# Nanobody mutations against a Lokiarchaeota Hsp90 ATPase activator homologue

A tyrosine on one strand of the target lay against the CDR3 loop of the starting nanobody (VHH). The target was the Activator of Hsp90 ATPase homologue 1/2-like C-terminal domain-containing protein from a Candidatus Lokiarchaeota archaeon. All structures and binding effects here were a model's predictions, not measurements.

Target sequence: MPKIAGNIKIETNPEKIYNILTDGEQTVKWNPIVNEITVLEEHKYLLKSTIGDMTINKIESVKDVYIKWRMEQSDLHSMGYILEEKLPISKVELWVEFEDKKFKKQFKEAANLTLEGLKKYIDYIEAGGNILEYKKQ

Starting nanobody: QVQLVESGGGLVQAGDSLRLSCAASGRTSDIEGIGWFRQAPGKERERVASIKKADGPTDYADSVKGRFTISRDNAKRTLYLQMNTLKPEDTAVYYCAALRKYGTYYWGQGTQVTVSS

Backbone model:
């Protein structure tokens, strides 16, 4: 099964990153590829996104370290975040596993946009920004 | 693929020591890290201690620093967790886990550690 990964450095601790990433409802606020989100159950969501509609479900997590999502009704199979503390920054890796390798370039680009969106959101919060006024780009 | 089997759990009293072992079998050539994790009832699974790459740094949760020591014996393909000065809050199922490139964790079955006051 084809896989890709990207990474980014964010000037904060892993706990803050983890809390944002595990709050699925918050995703639409910061993730530029997510247009709409509907809560289906705790930890399970319907996403409308630039790379297709899908159901996502958090299936594994380790506090402040690791989160894995399973996707349904998509060529995306699974994805996850790995957090590494390298004070004063955290390294965030986003990996994606998918069915058809023809989507490799598209999914790599979406992963990079996701990571950039996450960094912009967190940088805004760390600078004292009001999350109710945040507008993603 | 790698298989991980934990052992050494049990019931002990606060202040006791316990050593957990994790036997690894199968292919390990693509493992980027290995460590001990734990999950208490009603809580999220958390990292206890880990070793990144063969000669990489060790990392410990703040709650266990100075009390727990992770080590490994590459010849025996075994990971250890020495747990000293155990506290009731250390009660959990302890898991050995290995991380491959691109985010696949392989988990052992877990071993129960119960610390009574």

Numbering ran sequentially along each chain, without an antibody scheme. Each candidate was made from, and compared with, the best design so far, called the reference.

## 1. Tyr102→Glu

The thing to know about Tyr102→Glu is that it greatly weakened the predicted interaction. This CDR3 tyrosine had rested against target Lys3 and Ala5. With glutamate, the nanobody could not be placed reliably, suggesting that a negative charge near the lysine was no substitute for the ring.

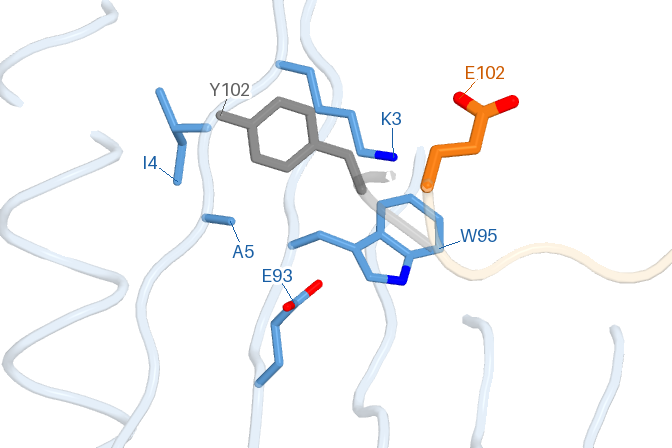
Tyr102→Glu near target Lys3, Ala5 and Trp95, with the old side chain gray, the new one orange and target residues blue. Here and below, any dashes link polar atoms that lie close in one sampled model; some don't hold up in repeat predictions, and the text doesn't count them.

## 2. Arg100→Ser

The Arg100→Ser variant was predicted to bind worse. In CDR3, Arg100 had sat near target Lys3, so removing its positive charge might have relieved repulsion. Instead the binding position became uncertain, and the contacts offered no explanation.

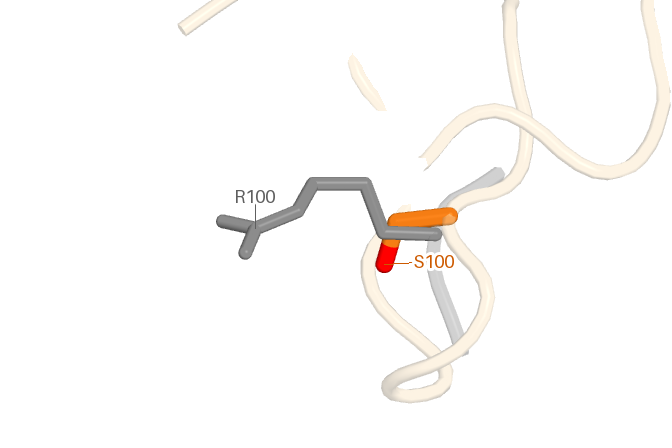
Arg100→Ser, with no target residue close enough to draw.

## 3. Gly103→Ala

Following Gly103→Ala, the modelled complex was less stable. The CDR3 glycine had made a backbone hydrogen bond to target Tyr66. Alanine lost that bond and touched target Ile82 and Trp95, but this small nonpolar contact apparently brought no net benefit.

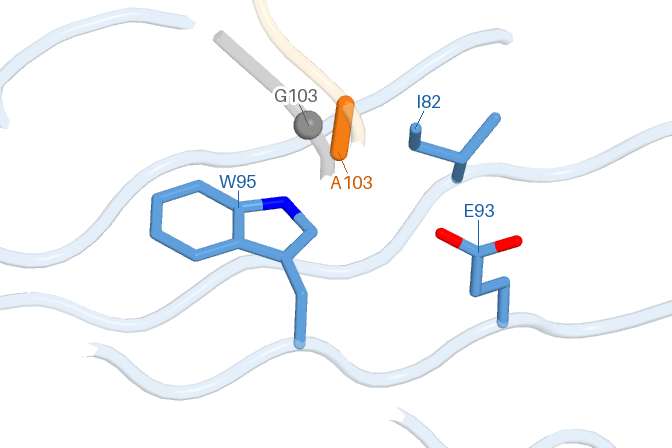
Gly103→Ala beside target Ile82, Glu93 and Trp95.

## 4. Tyr105→Phe

In a word, the prediction for Tyr105→Phe was better. Both rings at this CDR3 position lay against target Tyr66. Only the hydroxyl had gone, so the spot may have preferred a wholly nonpolar side chain. This candidate became the reference.

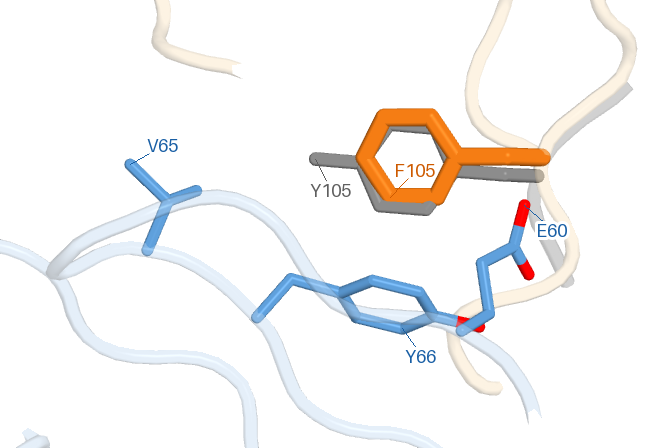
Tyr105→Phe beside target Glu60, Val65 and Tyr66.

## 5. Tyr102→Ser

Tyr102→Ser was examined next, and it diminished predicted binding. In the new reference, Tyr102 covered target Lys3, Ile4, Ala5 and Trp95, with a backbone hydrogen bond to Trp95. Serine made only a backbone hydrogen bond to Lys3, probably being too small to cover the same surface.

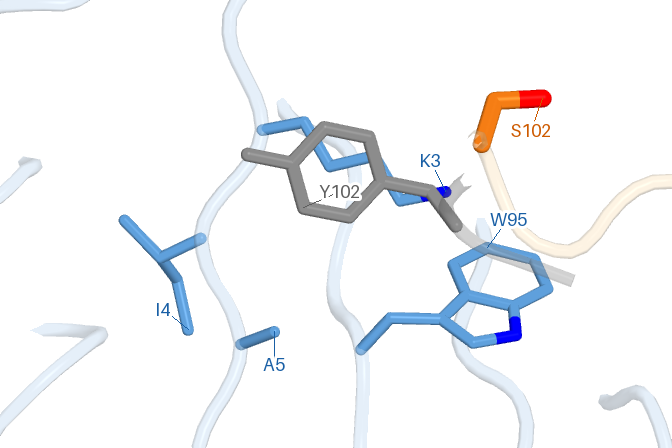
Tyr102→Ser near target Lys3, Ile4, Ala5 and Trp95.

## 6. Tyr102→Glu

With Tyr102→Glu, now on the Phe105 background, modelled binding appeared diminished. Glutamate touched target Lys3 and formed a backbone hydrogen bond to it, but made no salt bridge and lost the tyrosine's other contacts. Nanobody Gly103 also switched its backbone hydrogen bond from target Tyr66 to Trp95. As with serine, the missing ring seemed the likely cost.

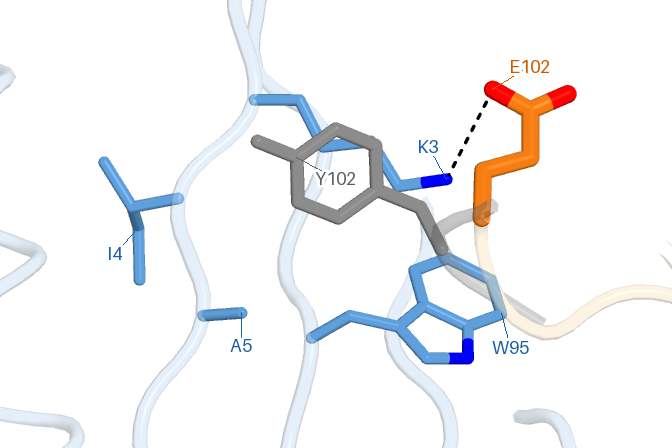
Tyr102→Glu near target Lys3, Ile4, Ala5 and Trp95.

## 7. Gly103→Ala

Gly103→Ala, repeated on the current reference, weakened the predicted interaction. This time alanine kept the backbone hydrogen bond to target Tyr66 and nestled against Tyr66, Ile82 and Trp95, while nanobody Tyr102 lost touch with target Ile4. Breaking the Tyr66 bond therefore could not explain both alanine results.

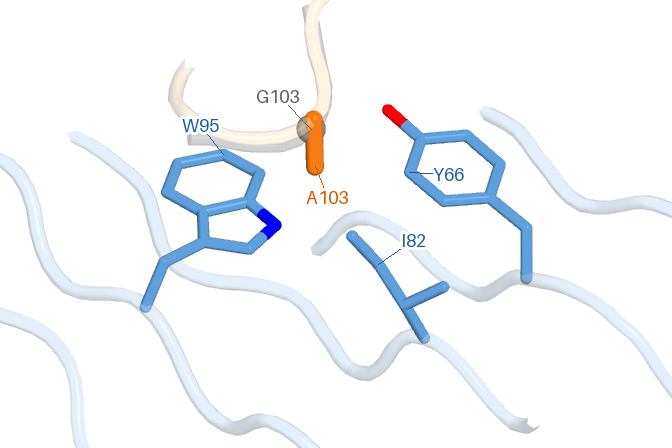
Gly103→Ala among target Tyr66, Ile82 and Trp95.

## 8. Gly103→Arg

The Gly103→Arg variant was expected to bind worse. Arginine stretched across target Ile82, Glu93 and Trp95 and formed a salt bridge with Glu93. However, the backbone bond to target Tyr66 disappeared, and nanobody Tyr102 came away from target Ile4 and Ala5. The new charge pair apparently did not repay that disturbance.

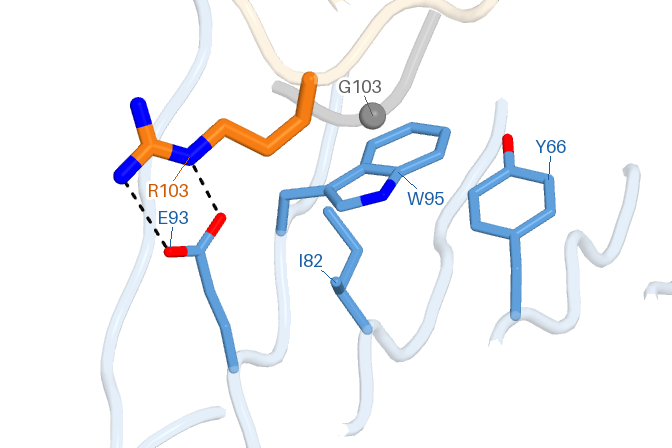
Gly103→Arg among target Tyr66, Ile82, Glu93 and Trp95.

## 9. Gly103→Pro

Following Gly103→Pro, the computed complex was about equally stable. Proline kept the backbone hydrogen bond to target Tyr66 and added contact with Ile82, Glu93 and Trp95. Tolerance of so rigid a residue suggested that glycine's flexibility was not essential. The reference kept Gly103.

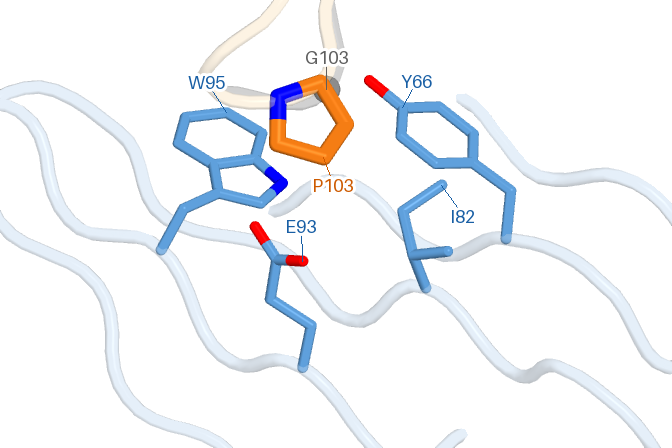
Gly103→Pro among target Tyr66, Ile82, Glu93 and Trp95.

## 10. Thr104→Asp

The predicted verdict on Thr104→Asp was better. This CDR3 threonine had lacked any lasting target contact. Aspartate hydrogen-bonded to target Tyr66, formed a salt bridge with Lys68 and leaned on Trp95. These gains seemingly outweighed two losses, the contact of nanobody Tyr102 with target Ile4 and the backbone bond from Gly103 to Tyr66. This candidate became the reference.

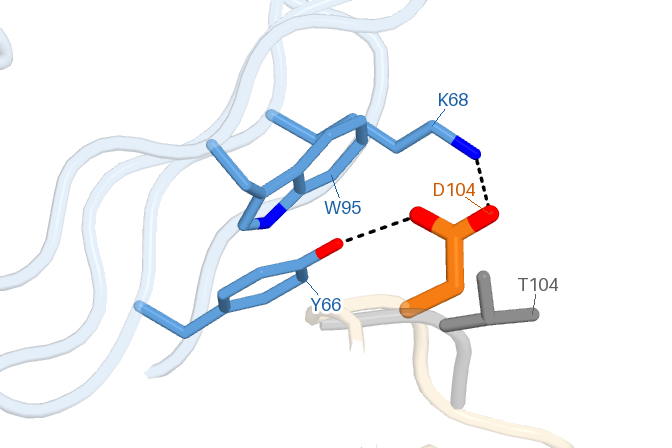
Thr104→Asp beside target Tyr66, Lys68 and Trp95.

## 11. Arg100→Thr

When Arg100→Thr was examined, predicted binding fell. Neither residue touched the target consistently, so the effect was probably indirect. Nanobody Leu99 gained contact with target Ile82, and Asp104 gained a salt bridge with target Lys3 but lost its hydrogen bond to Tyr66. Nanobody Tyr102 and Glu44 also slipped off target Lys3 and Lys63, respectively.

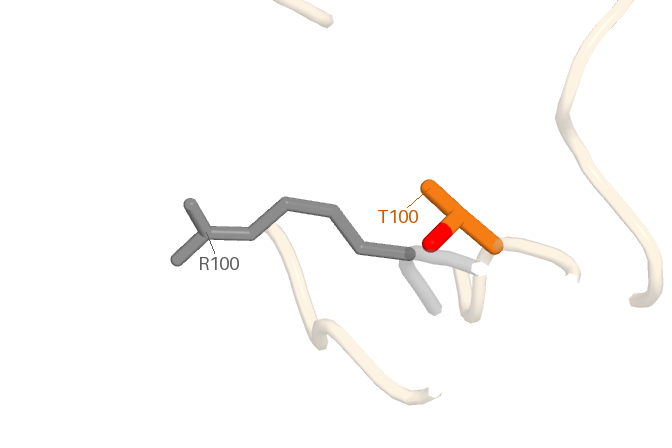
Arg100→Thr, with no target residue near enough to show.

## 12. Leu99→Met, Tyr102→Gln, Asp104→Ile and Phe105→Thr

In the presence of Leu99→Met, Tyr102→Gln, Asp104→Ile and Phe105→Thr, all in CDR3, modelled binding appeared greatly diminished. Met99 lacked even leucine's faint contact with target Ile82, while Gln102 kept contact with target Lys3 and added Trp95. Ile104 touched target Tyr66 but could not reproduce aspartate's hydrogen bond or salt bridge, and Thr105 no longer held Tyr66. Those losses were plausible causes, though no mutation could be singled out.

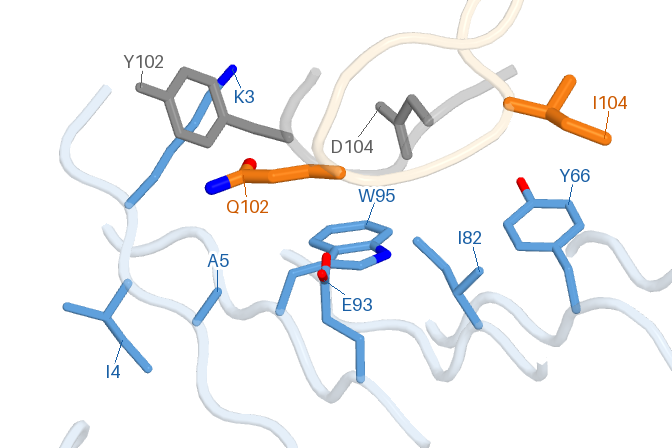
Tyr102→Gln and Asp104→Ile near target Lys3, Tyr66, Ile82 and Trp95.

## 13. Asp104→Glu

Asp104→Glu weakened the predicted interaction. Glutamate preserved the salt bridge with target Lys68 and the contact with Trp95, but lost the hydrogen bond to Tyr66 and approached the negatively charged target Glu97. One extra methylene apparently put the same charge in a poorer place.

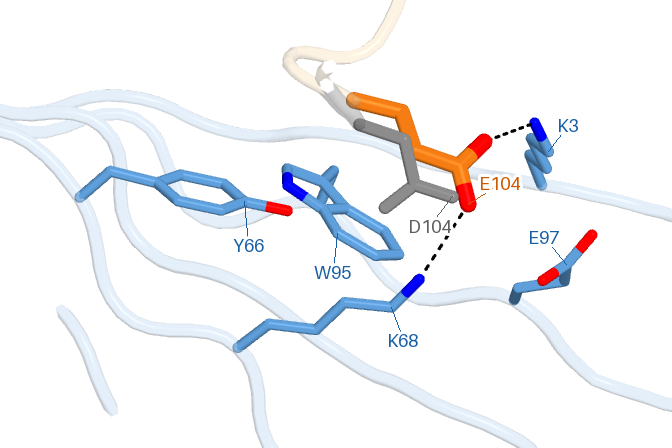
Asp104→Glu near target Tyr66, Lys68, Trp95 and Glu97.

## 14. Leu99→Glu, Tyr102→Phe, Gly103→Thr and Asp104→Asn

The variant carrying Leu99→Glu, Tyr102→Phe, Gly103→Thr and Asp104→Asn was predicted to bind far worse. Glu99 found no stable partner, and Phe102 traded packing against target Lys3 for a backbone hydrogen bond to it. Thr103 sat against target Ile82 and Trp95, hydrogen-bonding to the latter.

Neutral Asn104 merely grazed target Lys3 and Trp95, without aspartate's bonds to Tyr66 and Lys68. Nanobody Lys52 also lost its salt bridge with target Glu84. Losing both charge pairs may have mattered, but the four effects could not be separated.

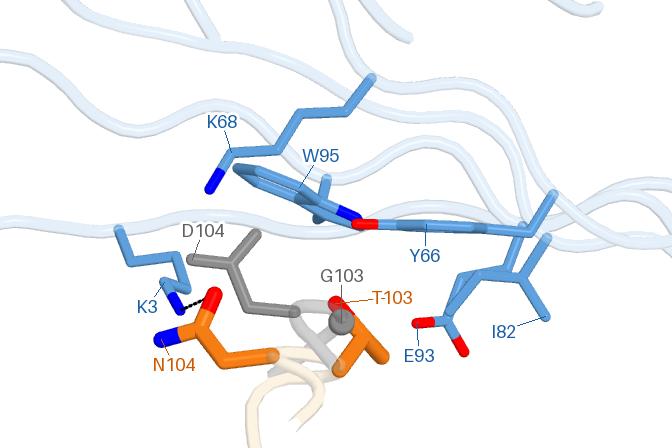
Gly103→Thr and Asp104→Asn near target Tyr66, Lys68, Ile82 and Trp95.

## 15. Lys52→Gly, Tyr102→Asp, Gly103→Arg and Asp104→Leu

Following Lys52→Gly, Tyr102→Asp, Gly103→Arg and Asp104→Leu, the modelled complex was far less stable. Glycine in CDR2 removed the salt bridge with target Glu84, and Leu104 only brushed target Lys68, its predecessor's charge partner. Asp102 replaced the ring's contact with a backbone hydrogen bond to target Lys3. Arg103 again lay across target Ile82 and Trp95 and paired with Glu93, which apparently could not offset the combined losses.

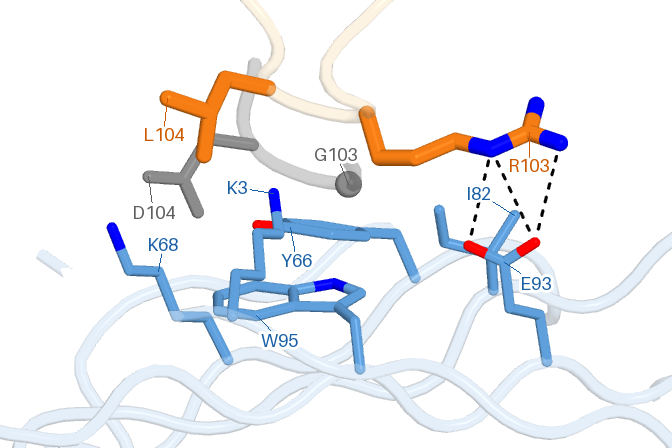
Gly103→Arg and Asp104→Leu near target Lys68, Ile82, Glu93 and Trp95.

## 16. Leu99→Met, Arg100→Thr, Gly103→Tyr and Phe105→Leu

Summed up in a word, the prediction for Leu99→Met, Arg100→Thr, Gly103→Tyr and Phe105→Leu was better. Where glycine had only skimmed the surface, Tyr103 spread over target Ala5, Ile82, Glu93 and Trp95 and hydrogen-bonded to Glu93. Met99 settled against target Tyr66 and Ile82, Leu105 maintained contact with Tyr66, and Thr100 stayed clear of the target.

Nanobody Asp104 exchanged its bonds to target Tyr66 and Lys68 for a salt bridge with Lys3, while Tyr102 stopped packing against Lys3. Broader coverage of the nonpolar surface plausibly explained the gain, but no single mutation could take credit, and Arg100→Thr alone had been unfavorable. All four were carried forward.

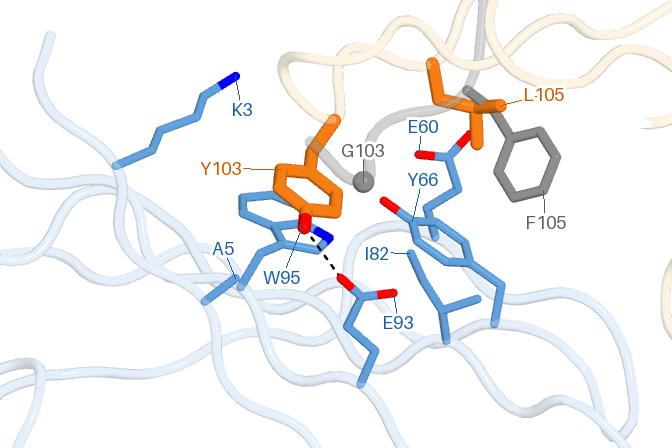
Gly103→Tyr and Phe105→Leu near target Ala5, Tyr66, Ile82, Glu93 and Trp95.

## The final design and what the target favored

Candidate 16 was the best overall, with a confidently modelled interface and predicted binding far better than at the start. It differed from the starting nanobody by Leu99→Met, Arg100→Thr, Gly103→Tyr, Thr104→Asp and Tyr105→Leu.

Final nanobody: QVQLVESGGGLVQAGDSLRLSCAASGRTSDIEGIGWFRQAPGKERERVASIKKADGPTDYADSVKGRFTISRDNAKRTLYLQMNTLKPEDTAVYYCAAMTKYYDLYWGQGTQVTVSS

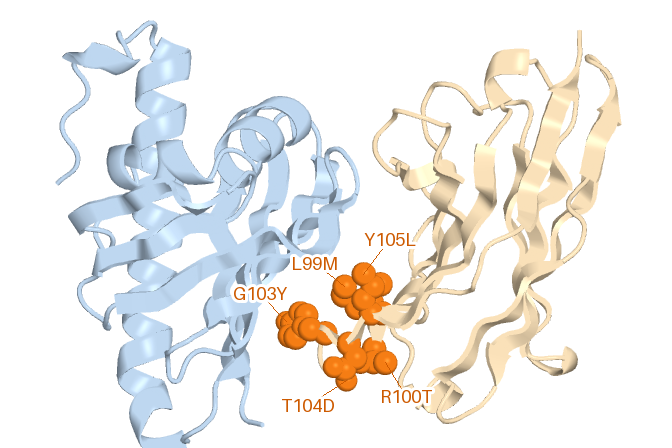
The final complex, with the target pale blue, the nanobody pale orange and side chains that differ from the start as orange spheres.

The predictions favored a CDR3 that covered target Tyr66, Ile82 and Trp95. That meant a nonpolar residue at nanobody position 105, either phenylalanine or, in the final combination, leucine. The same combination placed methionine at 99 and tyrosine at 103, whose ring covered nonpolar surface while its hydroxyl could bond to target Glu93. Position 104 favored a short acid within reach of target Lys68 or Lys3, and 102 did best as tyrosine, although it finally made only a backbone bond.

Outside CDR3, nanobody Lys52 paired with target Glu84, despite lying near the like-charged Lys86. Framework Phe37 and Trp107 covered target Val62, and Glu44, Arg45 and Arg47 met target Tyr18, Lys63 and Val65, respectively. These framework residues were never mutated, so their preferences remained untested.

As single mutations, the predictions disfavored serine or glutamate at 102, alanine or arginine at 103, glutamate at 104, and serine or threonine at 100. Every combination that replaced both Tyr102 and Asp104 was predicted to bind far worse.